# Side-chain swaps in a nanobody against an Amanita muscaria DRBM protein

The target is a DRBM domain-containing protein from Amanita muscaria.

Target sequence: MSGPNSPSQELHNYVGRLRLGDLKWEDVDKRIENNRHLWTSIVEINGTTYGKGQGPTKTEARDNAAQQALKALDTL

Starting nanobody, numbered sequentially along the chain: QVQLQESGGGLVQPGGSLRLSCAASGDISRFDIMGWYRQSPGKQRELVATIGNNGNTNHVYSVKGRFTISRENAKNAWYLQMNSLKPEDTGVYYCHAFSISSGNSWGQGTQVTVSS

In silico complex, binder last:
């Protein structure tokens, strides 16, 4: 059952509600020290970068990118 | 810190037009996103339009076909052409810029009043 929306879900809903355009993600996985992973995610709306985030998982990187995008759109 | 200054607001009758300008104190090619927001009395500030550093624009559906955002990098400025104005467009309009590396910048706002 759903809880509070993640930043990624909030961004998706905001973009859809305002019909801002195509929301696209780029995700890159990079191994770092001690076989850990660093994910980097970039979120774009109509080809313009609105956020970039990093984290140990793709979900966390996307949520961090989405949080930056929400700040850029003045929703946080 | 880049400073933003709006101009071009005023009082206009329904159906009229206004052109808002945002002048930046520095090079706007460093911004990833430039935009316009508005705040009507009793409401939260809301997005109106954005233009990215690649020239792509986004307009909220309530202003599509009536408002057009544009920019002039050589003048460190961006604009909002507002046509077919309606009373519901009344509010304080803010220019806004965003850089992934340095965050948000805001102007102080300019009043737009659409009234008979």
């Amino acid at each position: 059952m759903s809880g509070p929306n993640s930043p990624s879900q909030e961004l998706h809903n905001y973009v859809g509600r305002l019909r801002l355009g195509d929301l696209k993600w780029e995700d890159v996985d990079k191994r770092i020290e001690n076989n850990r992973h660093l994910w980097t995610s970039i979120v774009e709306i109509n080809g313009t970068t609105y956020g970039k985030g990093q984290g140990p998982t793709k979900t966390e990187a996307r949520d961090n990118a989405a949080q930056q995008a929400l700040k850029a759109l003045d929703t946080l | 810190q880049v400073q933003l200054q709006e101009s071009g607001g005023g009082l206009v009758q329904p159906g009229g037009s206004l052109r808002l300008s945002c002048a930046a104190s520095g090079d706007i090619s460093r911004f990833d996103i430039m935009g316009w927001y508005r705040q009507s009395p009793g409401k939260q500030r809301e997005l109106v339009a954005t233009i990215g550093n690649n020239g792509n624009t986004n307009h909220v559906y309530s202003v599509k076909g009536r408002f057009t955002i544009s920019r002039e990098n050589a003048k460190n400025a961006w604009y909002l052409q507002m046509n077919s104005l309606k009373p519901e467009d009344t509010g304080v309009y803010y220019c806004h810029a965003f850089s992934i590396s340095s965050g948000n910048s805001w102007g102080q706002g300019t009043q737009v009043t659409v009234s008979s």

All structures and outcomes here come from computational prediction, and none from experiment.

## H96W

The nanobody's H96, in CDR3, only grazes A72 on a target helix. With tryptophan there, predicted affinity is essentially unchanged. The larger ring rests against A72, but the binder loses contacts from N104 to target K71 and from W106 to target D74, which may cancel the gain. H96 stays.

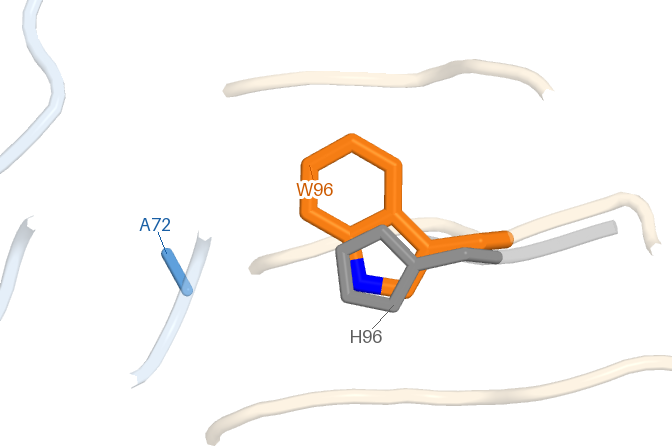
H96W beside target A72, with the old side chain in gray, the new one in orange and target residues in blue. Only one of the repeated predictions is pictured each time, with dashes for its possible hydrogen bonds; only those that persist from model to model count as bonds in the text.

## H59I

H59, in CDR2, lies at the fringe of the target's L18 and R19. The isoleucine variant is predicted to bind better and becomes the working design. I59 itself only brushes target R19 and L20, while a hydrogen bond to target N46 passes from binder N58 to the backbone of T57. The benefit may be indirect, through how this stretch of CDR2 sits.

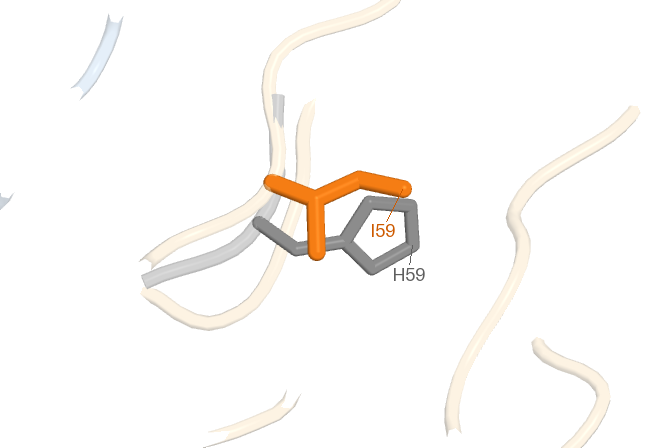
H59I, with no target residue near enough to draw.

## I33L

I33, in CDR1, leans against Y50 on a target strand. Leucine makes no real difference to the score. It meets the same tyrosine, suggesting that either branched hydrocarbon can cover the ring. The working design keeps I33.

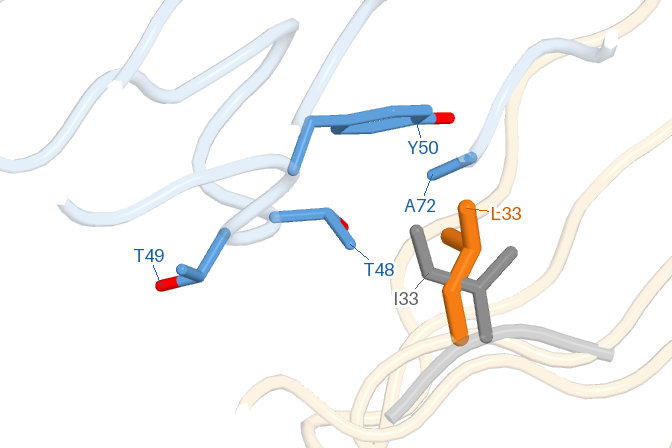
I33L with target T48, T49, Y50 and A72.

## N104L

N104, in CDR3, hydrogen-bonds to the backbone of the target's K71. Swapping in leucine is predicted to weaken binding, so N104 remains. Leucine cannot make that bond and only skims K71 and A72. It may suit this end of the helix poorly, though the lost bond need not be the cause.

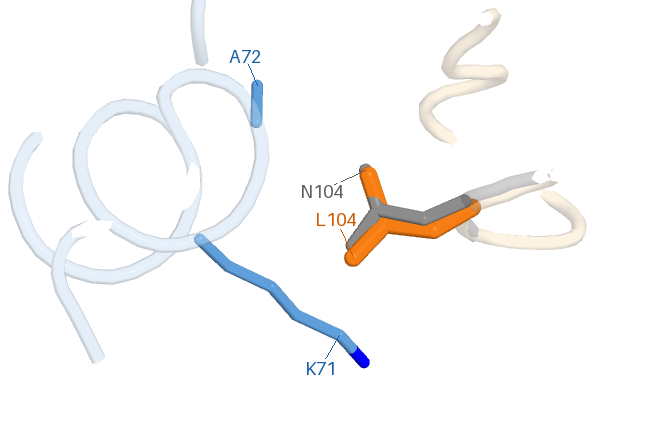
N104L with target K71 and A72.

## N56S

In the working design, CDR2's N56 is only loosely in touch with the target's N46, G47 and T48. Predicted affinity holds steady with serine. S56 hydrogen-bonds to T48 through its own backbone, and a small polar side chain seems adequate beside this turn. The swap is not kept.

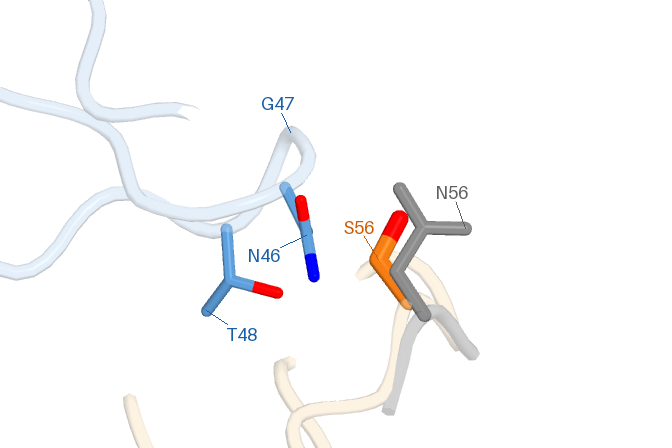
N56S with target N46, G47 and T48.

## F98Y

F98, in CDR3, lies against Q68 and A72 on the target helix. Tyrosine is superior by the score and joins the working design. Its ring meets target K71 and A72, and framework residue L47 gains contact with target L18, although the binder's Y37 and I100 lose hydrogen bonds to A72 and Q68. The hydroxyl has no evident partner, so a small shift in seating may explain the gain.

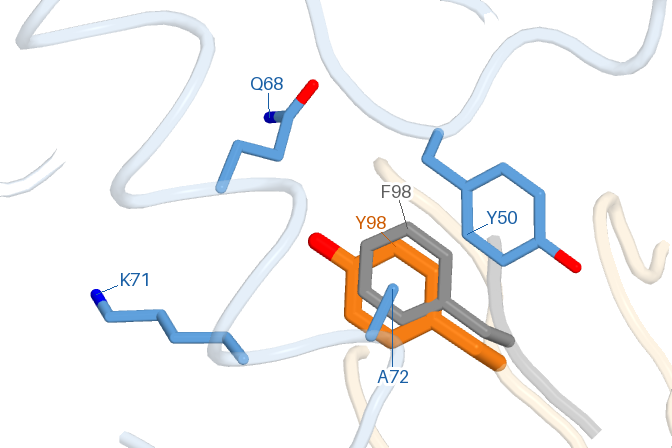
F98Y with target Y50, Q68, K71 and A72.

## I59F

The binder's I59 makes only glancing contact with target R19 and L20. Predicted affinity falls with phenylalanine, and isoleucine stays. The ring comes near target L18 too, but settles firmly against nothing. These contacts do not explain the drop.

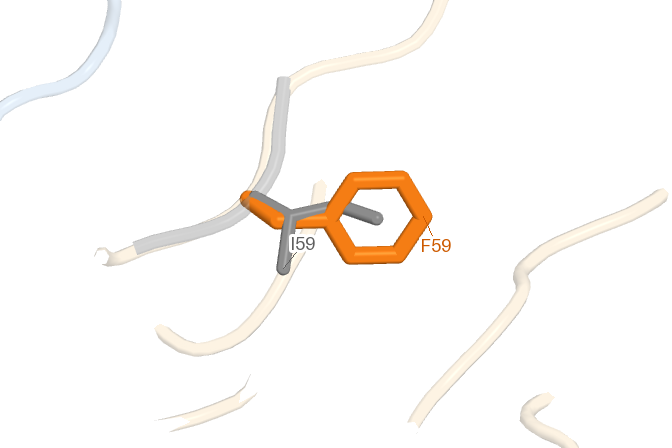
I59F, with no target residue close enough to show.

## N54D

N54, in CDR2, hydrogen-bonds to the backbone of target G47. The aspartate variant is predicted to bind worse and is set aside. D54 touches and hydrogen-bonds to target T48 instead, while binder Y37 loses its packing against target L73. A negative charge may be costly here, since a carboxylate gives up water reluctantly.

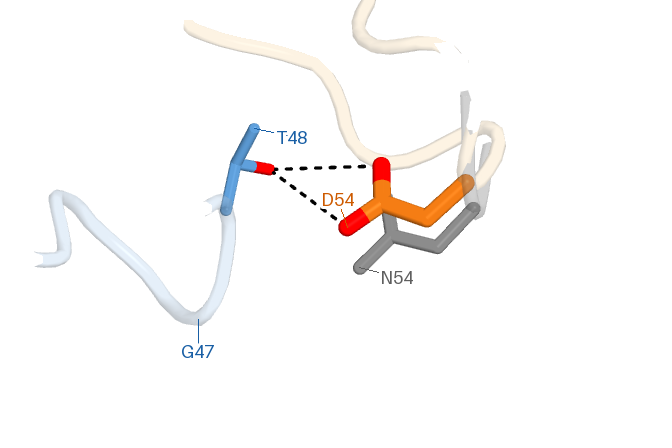
N54D with target G47 and T48.

## N56Y

The binder's N56 now hydrogen-bonds to the backbone of target N46. Tyrosine proves inferior by the score, so asparagine remains. The ring lies against N46 and G47, but that bond is gone, as is the contact between binder L47 and target L18. Since serine was tolerated, bulk is the likelier problem.

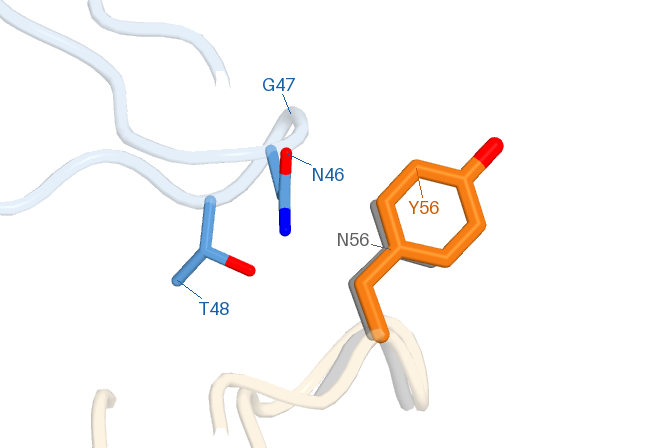
N56Y with target N46, G47 and T48.

## G52L

G52, in CDR2, sits just within reach of the target's T48. With leucine, predicted affinity falls sharply, and the swap is rejected. No reliable binding arrangement emerges, so there are no new contacts to read. Glycine probably allows a close approach to the target strand that leucine would block.

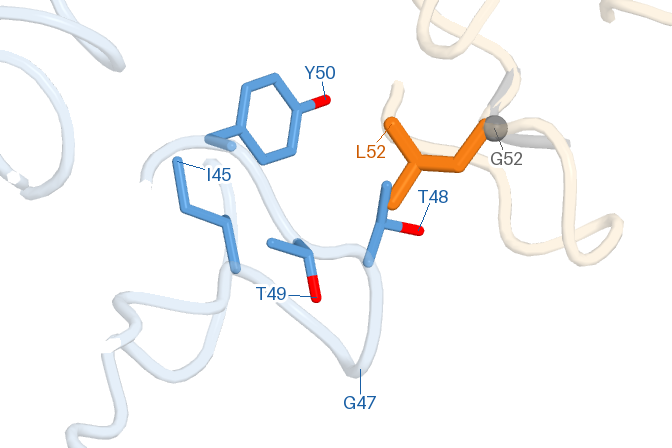
G52L laid onto the earlier design's pose, with target I45, G47, T48, T49 and Y50.

## G52A

Alanine adds just a methyl group to the same binder glycine near target T48. This is predicted to weaken binding, and G52 stays. The methyl presses against T48, while binder N54 loses its bond to target G47. The penalty grows from alanine to leucine, consistent with a spot that has no room to spare.

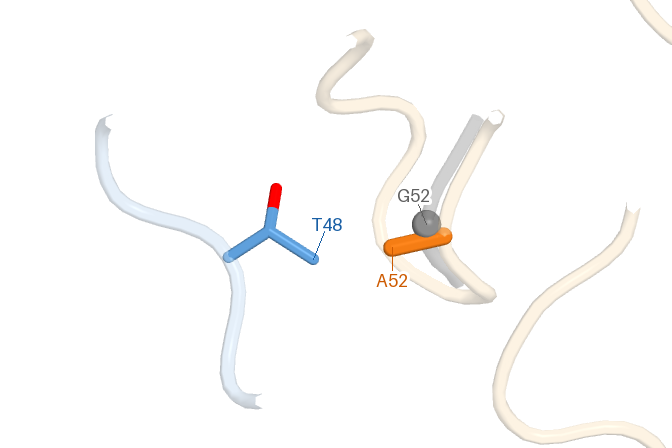
G52A beside target T48.

## I59Y

Tyrosine replaces the binder's I59, at the edge of target R19 and L20. The variant is predicted to bind worse and is dropped. Y59 only grazes target L18, R19 and L20, and binder L47 slips off L18. Histidine, phenylalanine and tyrosine all trail isoleucine, suggesting that flat rings suit this position less well.

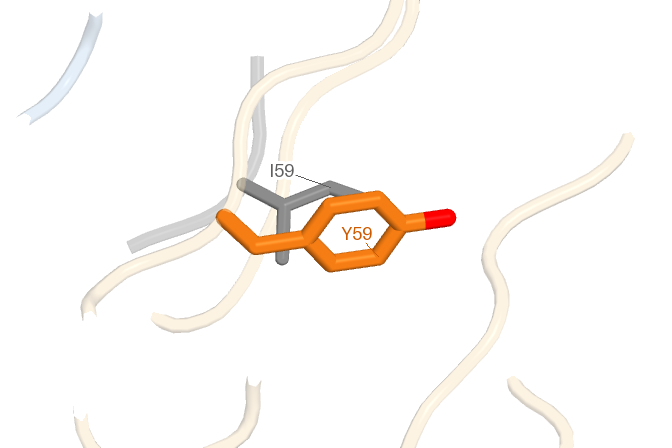
I59Y, with no target residue within drawing range.

## N104W

Tryptophan takes the place of the binder's N104, which bonds to the backbone of target K71. The score hardly moves, and N104 is retained. W104 finds no lasting contact with the target, though binder Y98 gains one with Q68. The K71 bond therefore looks dispensable, and its loss alone cannot explain the leucine result.

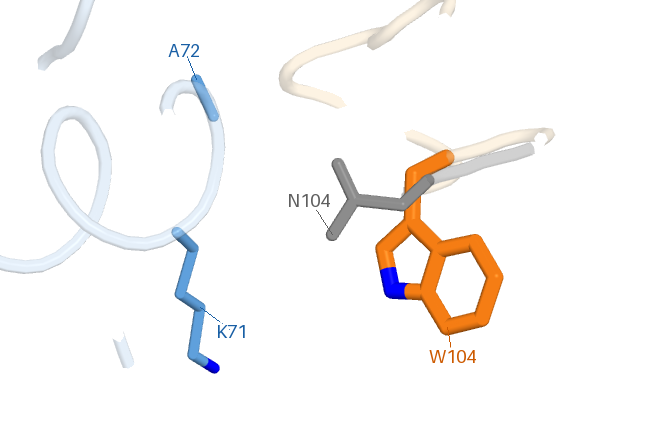
N104W with target K71 and A72.

## I100F

I100, in CDR3, rests against the target's Q68. Predicted affinity rises sharply with phenylalanine, which enters the working design. F100 reaches target T49, Y50 and K52 while keeping Q68, bridging strand and helix. Elsewhere, binder N58 settles against target L20 and Y50, and Y98 against Q68. The likely reason is a fuller nonpolar fit between the two target elements.

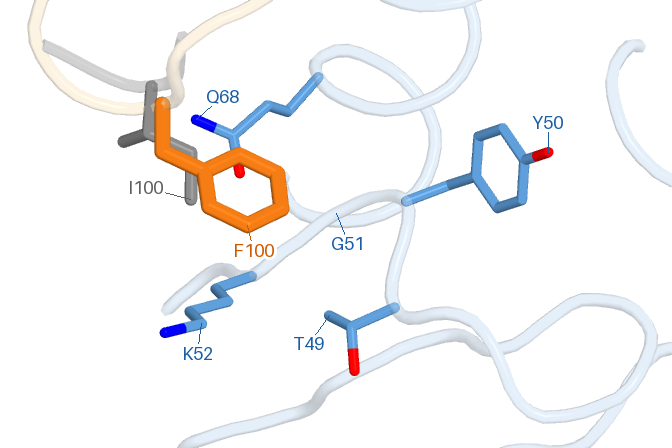
I100F with target T49, Y50, G51, K52 and Q68.

## Y98N

The binder's Y98 covers target Q68 and A72. Asparagine is inferior by the score, so tyrosine stays. N98 retains only A72, and binder F100 loses touch with target K52. Hydrogen bonds gained elsewhere do not compensate, which suggests that a broad ring is useful against this helix.

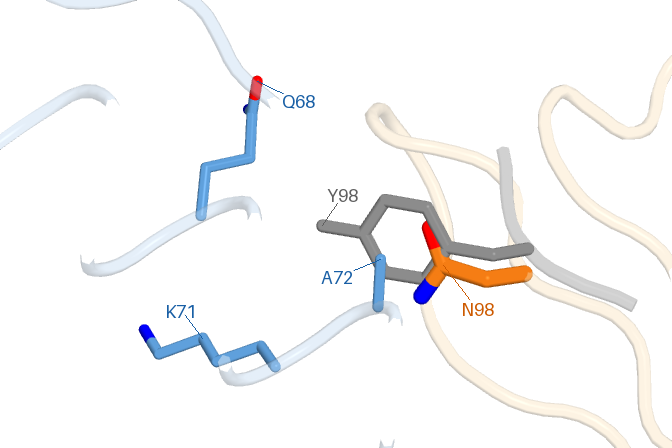
Y98N with target Q68, K71 and A72.

## F100L

The binder's F100 spans target T49, Y50, K52 and Q68. The leucine variant is predicted to bind about as well, and F100 is kept. L100 nestles against target G51 and Q68, with a backbone hydrogen bond to Q68. Aromaticity thus seems unnecessary. Leucine and phenylalanine both branch farther from the backbone than isoleucine, which may help them fit.

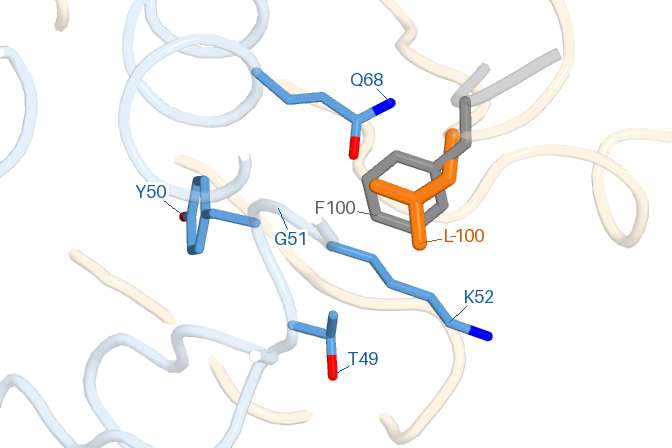
F100L with target T49, Y50, G51, K52 and Q68.

## F100Y

Tyrosine adds a hydroxyl to the binder's F100, the ring lying between the target strand and Q68. Predicted affinity falls, and the swap is discarded. Y100 hydrogen-bonds to the backbone of target T49 and still meets T49, Y50 and Q68, but loses K52. The new bond may not repay the cost of fitting a polar tip into this space.

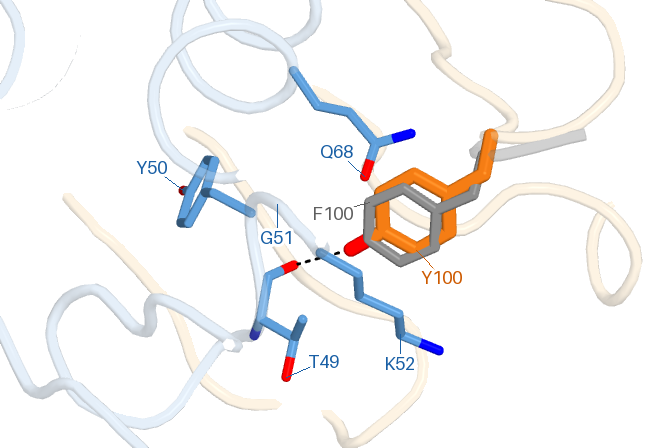
F100Y with target T49, Y50, G51, K52 and Q68.

## T50A+N54L+N104H

In CDR2, T50 hydrogen-bonds to target Y50, and N54 to the backbone of target G47. In CDR3, N104 now only brushes target K71 and A72. Together, the swaps are predicted to strengthen binding, and all are carried forward.

A50 has just a light touch on the tyrosine, and L54 has no stable target contact. H104 bonds to the K71 backbone and lies against A72 and D74, while binder N58 gains a bond to the backbone of target L20. These gains may outweigh the lost bonds, but no swap was tested alone, so none can take the credit.

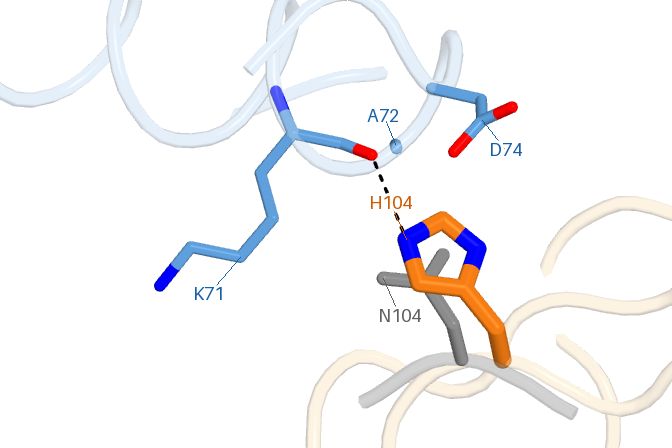
The N104H swap with target K71, A72 and D74.

## Y98F

The binder's Y98 now rests mainly on target A72. Returning to phenylalanine leaves predicted affinity about level, and Y98 stays. F98 makes the same contact, so the ring appears to matter more than the hydroxyl. Tyrosine's earlier advantage may have depended on the residues around it.

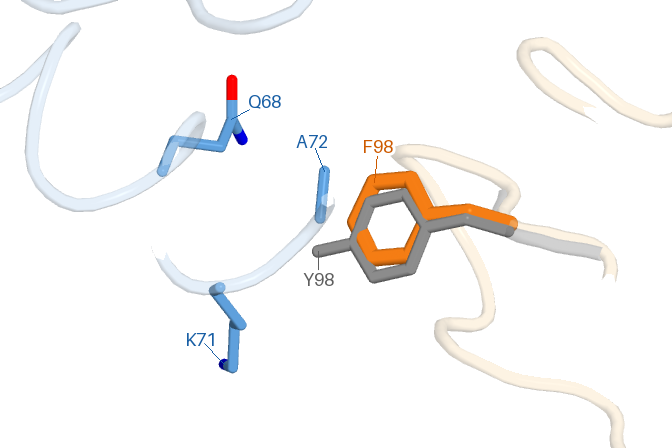
Y98F with target Q68, K71 and A72.

## The final design

The best design carries T50A+N54L+H59I+Y98's parent swap F98Y, together with I100F+N104H. It is predicted to bind far better than the starting nanobody, with a confidently modelled interface.

Final sequence: QVQLQESGGGLVQPGGSLRLSCAASGDISRFDIMGWYRQSPGKQRELVAAIGNLGNTNIVYSVKGRFTISRENAKNAWYLQMNSLKPEDTGVYYCHAYSFSSGHSWGQGTQVTVSS

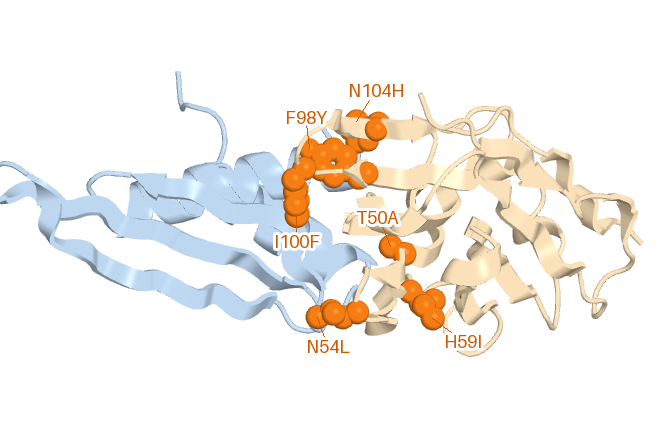
The whole final complex, with the target in pale blue, the binder in pale orange and side chains that differ from the start as orange spheres.

## What this target wants from a binder

The predictions favor nonpolar cover across the target's Y50 strand and Q68–A72 helix. Binder position 100 does best with phenylalanine or leucine, and less well with isoleucine or tyrosine. Position 98 favors an aromatic ring over asparagine against A72, and position 33 accepts isoleucine or leucine against Y50. Histidine at 104 fits the helix end in the model, though its separate contribution is unknown.

Beside the target's N46–T48 turn, the predictions favor restraint: glycine at binder position 52, a small polar residue at 56, and no aspartate at 54. They also disfavor rings at 59, where isoleucine does best, and leucine at 104.

The remaining modelled anchors were never swapped, so their needs are untested. Binder N58 hydrogen-bonds to target L20, I45 and Y50, and T57 to N46. In the framework, Y37, W106 and a salt bridge from R45 hold the target's L73–D74, while L47, V60, Y61 and K64 engage its L18–L20. Across the variants, an extra hydrogen bond is no guarantee of higher predicted affinity, and a well-fitted nonpolar side chain gives the largest predicted gain.